Interviewer: What is the target, and where does the binder sit?

Designer: It is a peptidyl-tRNA hydrolase from the PX clade, possibly one domain of it. The site combines helices, loops and a strand. All structures and outcomes here are computed, with no experiment behind them.

Interviewer: Here is the target: MHWLSSRRRRREPVSRGDAEFEEEFEEEERALQSNGGARAWSLDDGPFKLVLIVNMQLKMGKGKVVAQCCHATLGNYRISERHCPSALRGWEHMGQAKICVKCPTETELYDIQAKAQSAGLVNYLVMDAGHTQIAAGSRTVLALGPAPVWAFEGISSHLKLM

And the starting 89-residue minibinder: MSDEELVELGKRFYEENRDEVEAFAKKYARVLLGKKELFKPFSAKLLDVYADGNFADFVFEITNLENGDKLVVTIRAEAEGDKLKLIKP

Here is the predicted structure of the unmutated complex.
């Protein structure tokens, strides 16, 4: 059971902090819902990897790339706890292998996300915290998995390593 | 066994079995990278050995000798008494 379908909190007057919490909660719920078709890999499907796909079109500096990859990893971790805990545990047990690759354009990044979603891979696309508009926010890093290493064929396997 | 003792056991295990441990790390890197990497010439450089519970973890830098690409992988050995056994992923 991921989230209750009804909200449990009382309907109090909304403060600025409460409005931000409500929006964050809704975004988390949408990420879980969009991953509702995620495959529940078994421990025997290993070895597992997490793939981090960096939007090179943004030309982010090294420090920002690192921070955005950390956000992407954490996002996929939280989703995987709900949707594929066996794969998550197998991945953690063997050292949390991470493969970081370059994606030349944001358009291809969205295409890869759609293919990953259709293939049942847990996926999470980070939006830069410095952007306030959901539709206009920069998409920095797409995380896929953890999933069996063979599950990425035809999805991200063509991208070059960072 | 203490963490320090396990690290030393790990280092000794690597020194005594260097070719095997490096081959294991390179094979794992090929698996992580996919079928197109199966026959690429890789080198392996041990960066560090860590203790984690009953495991010795070996951190390797793997270099693709054709293009210079690098990947860091961790492989794991389980302690059983004074022996270590590499764990297949």
């Amino acid at each position: 059971m991921h989230w209750l379908s009804s909200r449990r909190r009382r309907r109090e007057p909304v403060s600025r902090g409460d409005a931000e919490f409500e929006e964050e909660f809704e975004e988390e719920e949408r990420a879980l819902q969009s991953n509702g078709g995620a495959r529940a890999w078994s421990l025997d499907d290993g070895p597992f990897k997490l793939v981090l796909i960096v939007n090179m079109q943004l030309k982010m500096g090294k420090g920002k790339v690192v921070a955005q990859c950390c956000h992407a990893t954490l996002g996929n971790y939280r989703i995987s706890e709900r949707h594929c805990p066996s794969a998550l545990r197998g991945w953690e047990h063997m050292g949390q292998a991470k493969i970081c690759v370059k994606c030349p354009t944001e358009t291809e990044l969205y295409d890869i996300q759609a293919k990953a979603q259709s293939a049942g891979l847990v996926n999470y696309l980070v939006m830069d915290a410095g952007h306030t508009q959901i539709a206009a926010g920069s998409r920095t890093v797409l995380a896929l998995g953890p999933a069996p290493v063979w599950a990425f064929e035809g999805i991200s396997s063509h991208l070059k390593l960072m | 066994m203490s963490d320090e003792e396990l690290v030393e056991l790990g280092k000794r295990f690597y020194e005594e079995n260097r070719d095997e441990v490096e081959a294991f790390a390179k094979k794992y890197a090929r698996v992580l990278l996919g079928k197109k990497e199966l026959f690429k010439p890789f080198s392996a450089k041990l960066l560090d050995v860590y203790a984690d519970g009953n495991f010795a973890d070996f951190v390797f830098e793997i270099t693709n000798l054709e293009n210079g690409d690098k990947l860091v992988v961790t492989i794991r050995a389980e302690a059983e008494g004074d022996k270590l056994k590499l764990i297949k992923p």

What holds them together?

Designer: On the binder's first helix, Leu32 meets target Lys49 and Ala97, and Leu33 meets Leu161. From the binder's strands, Phe55 and Arg76 reach target His93, Asp69 reaches Leu161, and Leu71 reaches Ile99. Its tail rests on target Met94, and its Lys36 hydrogen-bonds to the backbone of target Ser157.

Interviewer: Replacements are always in the binder, each design building on the running best. What about Val31 to Leu, Ile62 to Ser and Ala77 to Val?

Designer: Predicted binding is improved, making this the running best. Val31, on the first helix, only grazes target Pro47 and Val149, whereas the longer leucine reaches Trp150. Positions 62 and 77 make no lasting target contact. Elsewhere, binder Tyr28 gains Met94, Leu32 gains Ile99, and Lys35 hydrogen-bonds to the Glu153 backbone, while Ile87 loosens from Met94. Leucine's reach may help, but it is not tested alone.

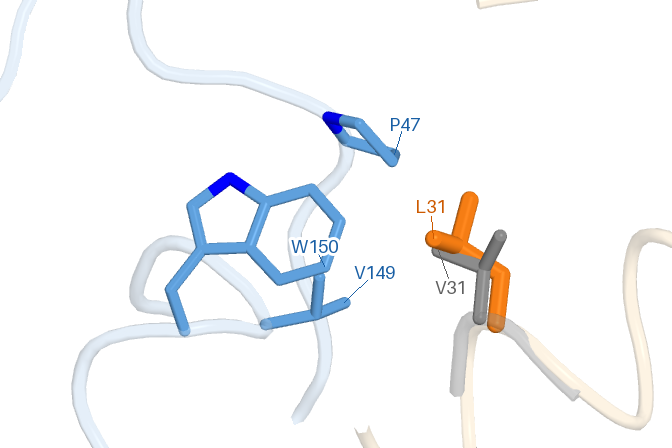
Val31 to Leu near target Pro47, Val149 and Trp150, with the old side chain gray, the new one orange and target residues blue. These views use one predicted model apiece and draw its polar contacts as dashes; only those that persist from model to model count as bonds in the text.

Interviewer: Phe55 to Tyr, Arg76 to Glu and Lys88 to Tyr?

Designer: This design is far less likely to bind, by the model, and has no reliable placement. Phe55 lies against target His93, and Lys88 brushes Met94. Arg76 touches Met94 and Gly95 and donates a hydrogen bond to the Glu92 backbone. A glutamate side chain cannot donate that bond, which may contribute.

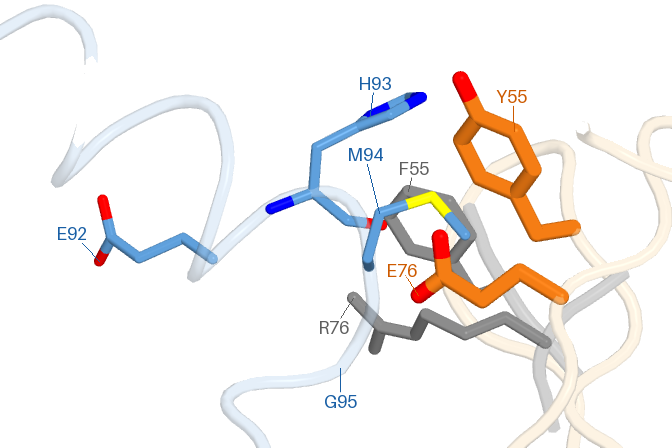
Arg76 to Glu and Phe55 to Tyr, with target Glu92, His93, Met94 and Gly95.

Interviewer: Phe24 to Met, Tyr28 to Leu and Leu32 to Ala?

Designer: Predicted binding is sharply reduced, and the arrangement becomes uncertain. All sit on the first helix. Phe24 skims target Met94, Tyr28 presses on it, and Leu32 nestles among Lys49, Ala97 and Ile99. Losing both rings and shortening the leucine probably removes too much nonpolar surface.

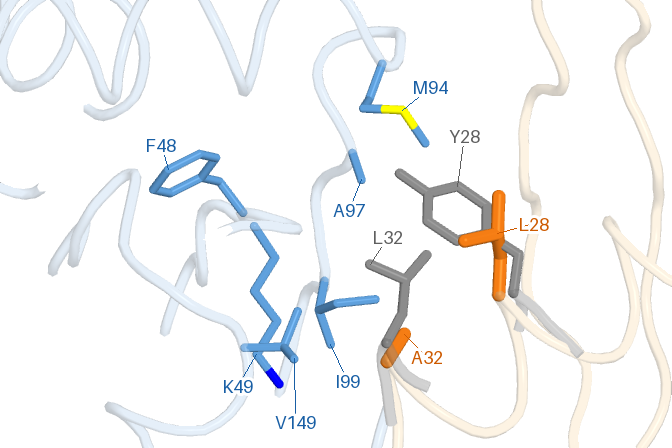
Leu32 to Ala and Tyr28 to Leu, overlaid on the earlier pose near target Lys49, Met94, Ala97 and Ile99.

Interviewer: Leu32 to Ala, with Asp69 to Glu and Ile87 to Leu?

Designer: The combination is predicted to be very damaging, leaving no dependable complex. Asp69 normally touches target Leu161, and Ile87 only grazes His93 and Met94. Those replacements are chemically mild, so suspicion falls on alanine leaving a gap at 32.

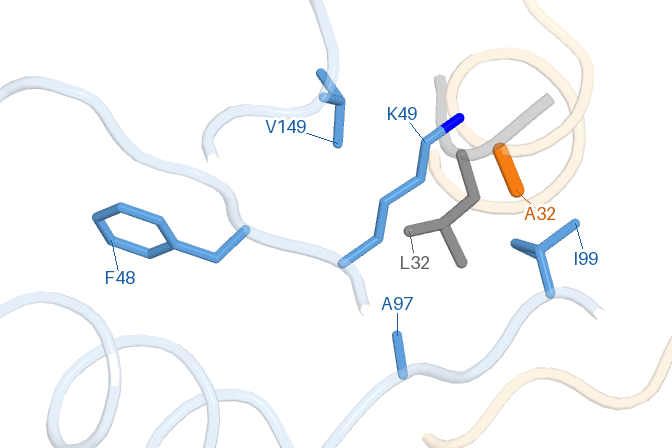
Leu32 to Ala, overlaid on the earlier pose near target Lys49, Ala97 and Ile99.

Interviewer: Lys35 to Phe, Asp69 to Ala and Arg76 to Pro?

Designer: By the model, binding becomes much less likely, with no settled position. The original residues meet target Glu153, Leu161 and the stretch from Glu92 to Gly95, respectively. Proline lacks arginine's hydrogen-bond donors and fits strands poorly, so the binder's fold might suffer too.

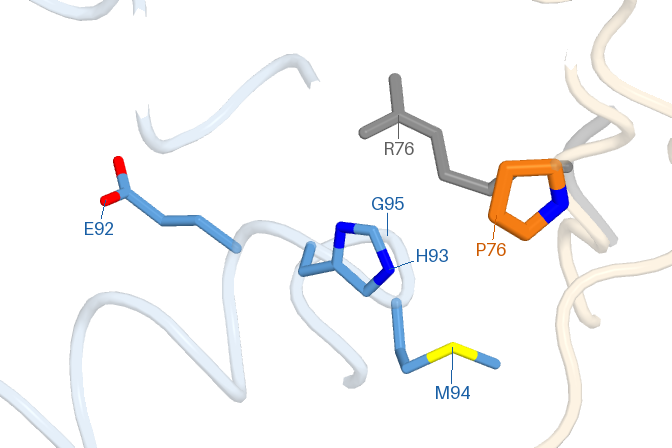
Arg76 to Pro, with target Glu92, His93, Met94 and Gly95.

Interviewer: Tyr28 to Gly, Phe55 to Asn and Leu71 to Ile?

Designer: Predicted binding is greatly reduced, and the model cannot place the binder with confidence. The rings against target Met94 and His93 both go, and the side chain against Ile99 changes shape. Glycine also tends to destabilize helices. Their separate effects are unknown.

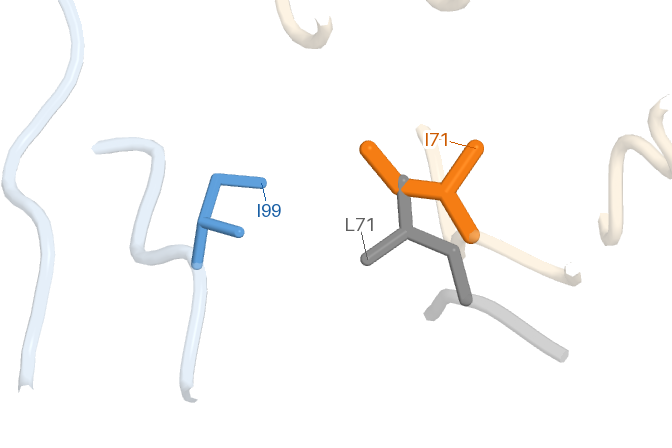
Leu71 to Ile, with target Ile99.

Interviewer: Leu32 to Tyr alone?

Designer: It is predicted to be severely damaging, and no convincing pose remains. Besides its side-chain contacts, Leu32 makes a backbone hydrogen bond to target Lys49. Tyrosine could in principle keep that bond, so I infer that its bulky, polar-tipped ring fits badly beside Ala97 and Ile99.

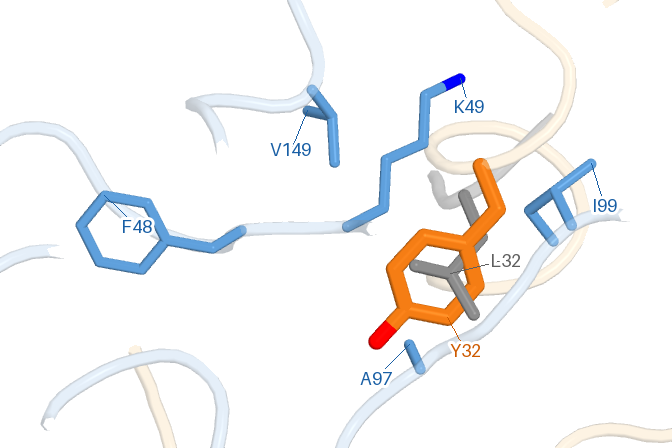
Leu32 to Tyr, with target Phe48, Lys49, Ala97, Ile99 and Val149.

Interviewer: Leu31 to Ile, Leu33 to Glu and Glu78 to Arg?

Designer: The model finds this much less likely to bind, with its placement unresolved. Leu31 leans on target Trp150 and Leu33 on Leu161, while Glu78, on a strand, scarcely reaches His93. Putting a charge against Leu161 is one plausible cost.

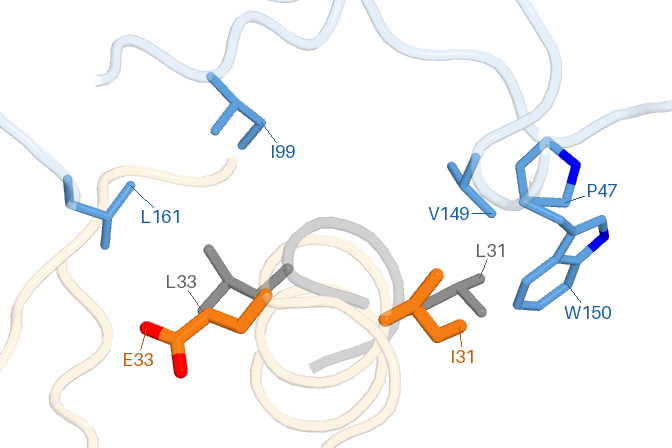
Leu33 to Glu and Leu31 to Ile, overlaid on the earlier pose near target Trp150 and Leu161.

Interviewer: Leu31 to Gln, Asp69 to Asn and Pro89 to Ser?

Designer: Predicted binding is reduced. Gln31 touches target Pro47 instead of Trp150, and Asn69 lets go of Leu161. At the tail's end, Pro89 sits against Pro47 and Met94, but serine only brushes His93 and Met94. Thinner nonpolar contact in several places could explain the decline.

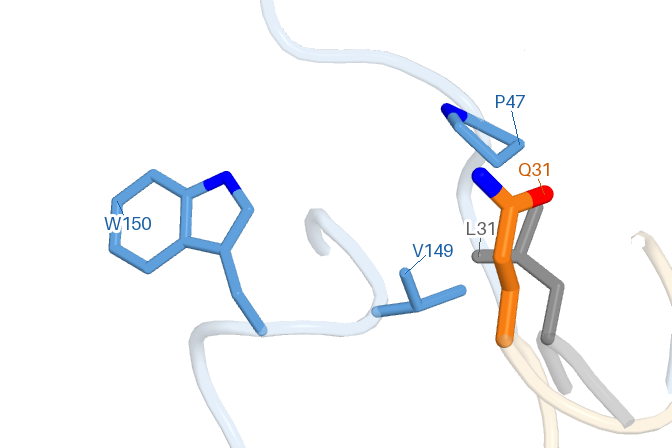
Leu31 to Gln, with target Pro47, Val149 and Trp150.

Interviewer: Tyr28 to His alone?

Designer: That replacement is predicted to be highly damaging, and the pose becomes unreliable. Histidine is smaller and more polar than the tyrosine lying on target Met94. Methionine pairs well with aromatic faces, and I infer that this spot needs a broad one.

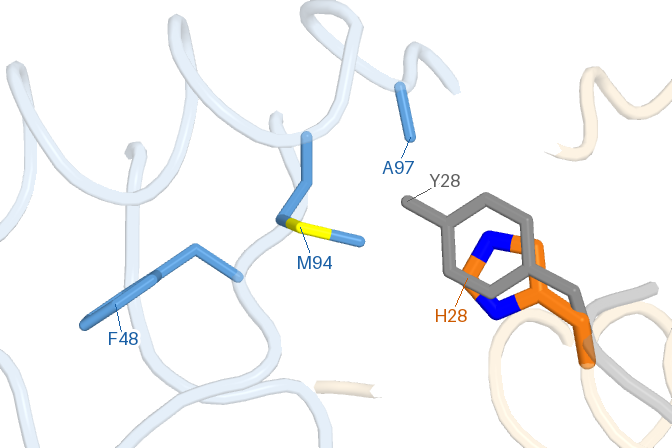
Tyr28 to His, with target Phe48, Met94 and Ala97.

Interviewer: Phe24 to Tyr, Lys35 to Glu and Val77 to Ala?

Designer: This one is less likely to bind, by the model. Position 24 still skims target Met94, and 77 stays clear of the target. Glu35, in a loop, loses lysine's contact and backbone hydrogen bond with Glu153, perhaps through charge repulsion. Binder Lys36 gains a salt bridge to Glu153 and Ile87 gains Met94, but Tyr28 leaves Met94 and Leu71 leaves Ile99.

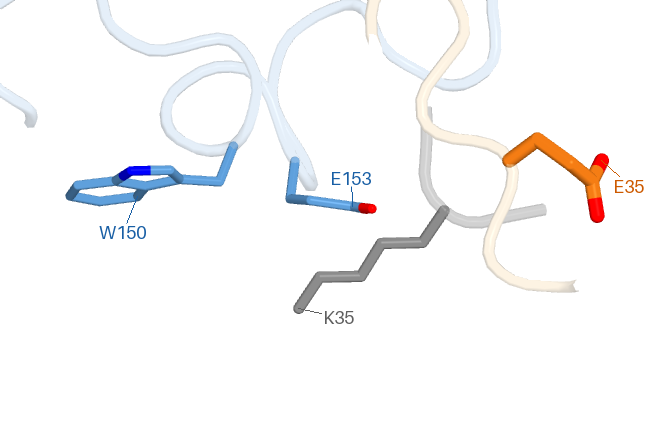
Lys35 to Glu, with target Trp150 and Glu153.

Interviewer: Leu32 to Phe, Asp69 to Glu and Lys88 to Tyr?

Designer: Predicted binding is steeply reduced, without a trustworthy complex. The original residues at 69 and 88 touch target Leu161 and graze Met94, respectively. Phenylalanine keeps position 32 hydrophobic, so if it is responsible, shape probably matters as well as polarity.

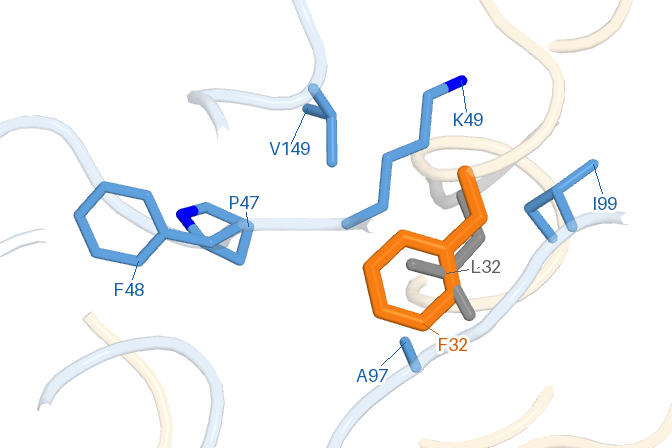
Leu32 to Phe, with nearby target residues including Lys49, Ala97 and Ile99.

Interviewer: Pro89 to Phe alone?

Designer: It is predicted to be advantageous, and this becomes the running best. Proline touches target Pro47 and Met94, while phenylalanine here holds only Pro47. The contacts alone don't explain the gain, though an aromatic face often sits well against a proline ring.

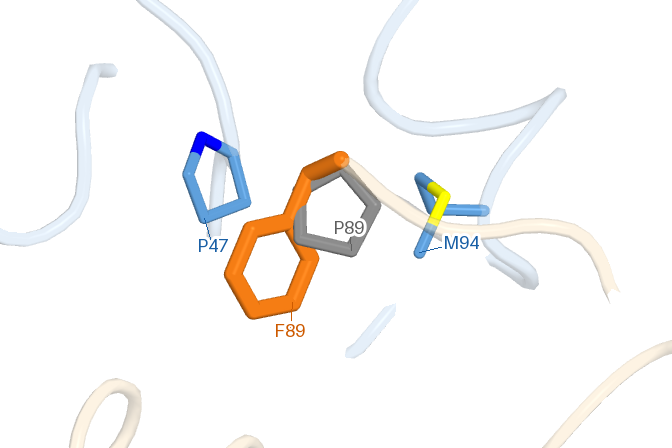
Pro89 to Phe, with target Pro47 and Met94.

Interviewer: Leu32 to Asn, Arg76 to Tyr and Lys88 to Ile?

Designer: Binding is far less likely, by the model, which finds no secure placement. Arg76 had been against target Met94 and Gly95, with Lys88 just reaching Met94. Asparagine brings a polar amide to leucine's place beside Ala97 and Ile99, a likely mismatch, though not isolated here.

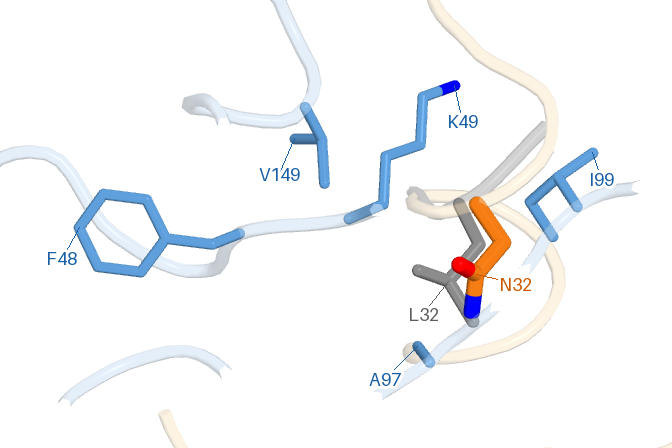
Leu32 to Asn, overlaid on the earlier pose near target Lys49, Ala97 and Ile99.

Interviewer: Lys36, Asp57 and Lys70, each to Ser?

Designer: Predicted binding is improved, so the serines join the running best. Loop position 36 and strand position 57 have no lasting target contact before or after, and 70 only skims Leu161 either way. Binder Arg76 gains a hydrogen bond to the His93 backbone but leaves Met94, and Leu71 leaves Ile99. Any benefit seems indirect.

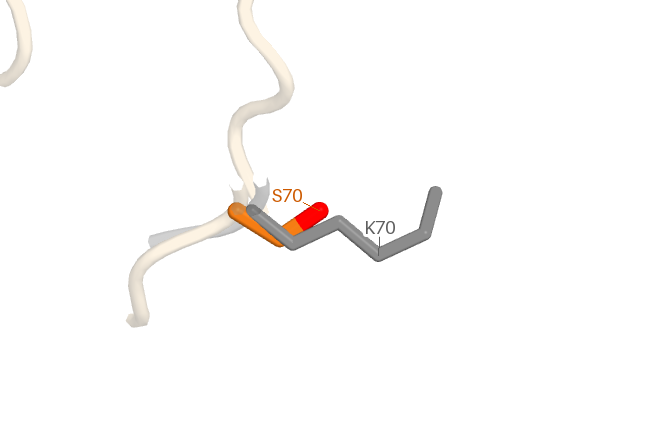
Lys70 to Ser, with no target residue close enough to draw.

Interviewer: Phe89 to Glu alone?

Designer: The replacement is predicted to be damaging. In the running best, Phe89 covers both target Pro47 and Met94, whereas glutamate merely grazes His93 and Met94. As with serine earlier, a polar side chain seems ill suited to this nonpolar patch.

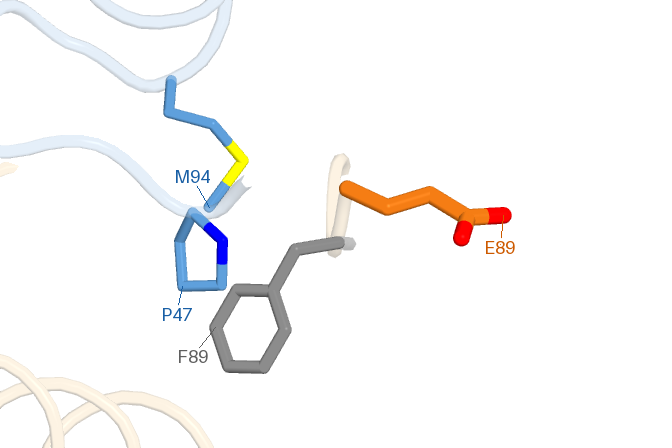
Phe89 to Glu, with target Pro47 and Met94.

Interviewer: Which design is best overall?

Designer: The one carrying Leu31, Ser36, Ser57, Ser62, Ser70, Val77 and Phe89. It has a confidently modelled interface and is predicted to be far more likely to bind than the start.

Its sequence is: MSDEELVELGKRFYEENRDEVEAFAKKYARLLLGKSELFKPFSAKLLDVYADGNFASFVFESTNLENGDSLVVTIRVEAEGDKLKLIKF

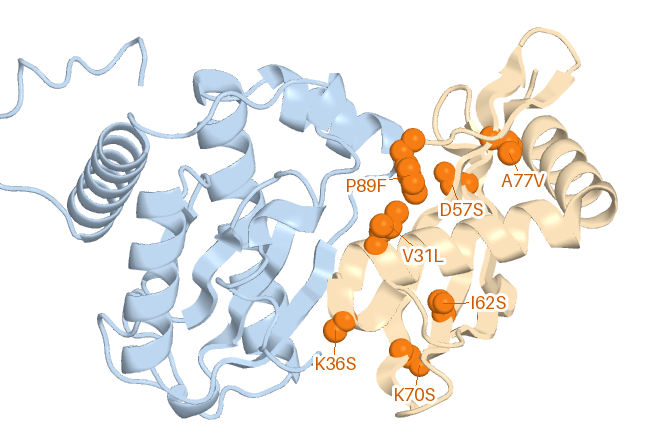
The final complex, with the target pale blue, the binder pale orange and side chains that differ from the start as orange spheres.

Interviewer: What does this target want from a binder?

Designer: The predictions favor leucine at binder position 32, against target Lys49, Ala97 and Ile99, and broad aromatics around Met94: Phe24, Tyr28 and Phe89, which also covers Pro47. Single replacements support the choices at 28, 32 and 89.

With less direct evidence, they favor Phe55 and Ile87 against target His93, Arg76 hydrogen-bonding to the Glu92 and His93 backbone, Lys35 beside Glu153, and Leu33 and Asp69 against Leu161. Leu31 stays too, although its Trp150 contact is not among the final design's main ones.

They argue against resizing Leu32 or making it polar, shrinking Tyr28, and placing an acid at 89 or, less certainly, at 33, 35 or 76.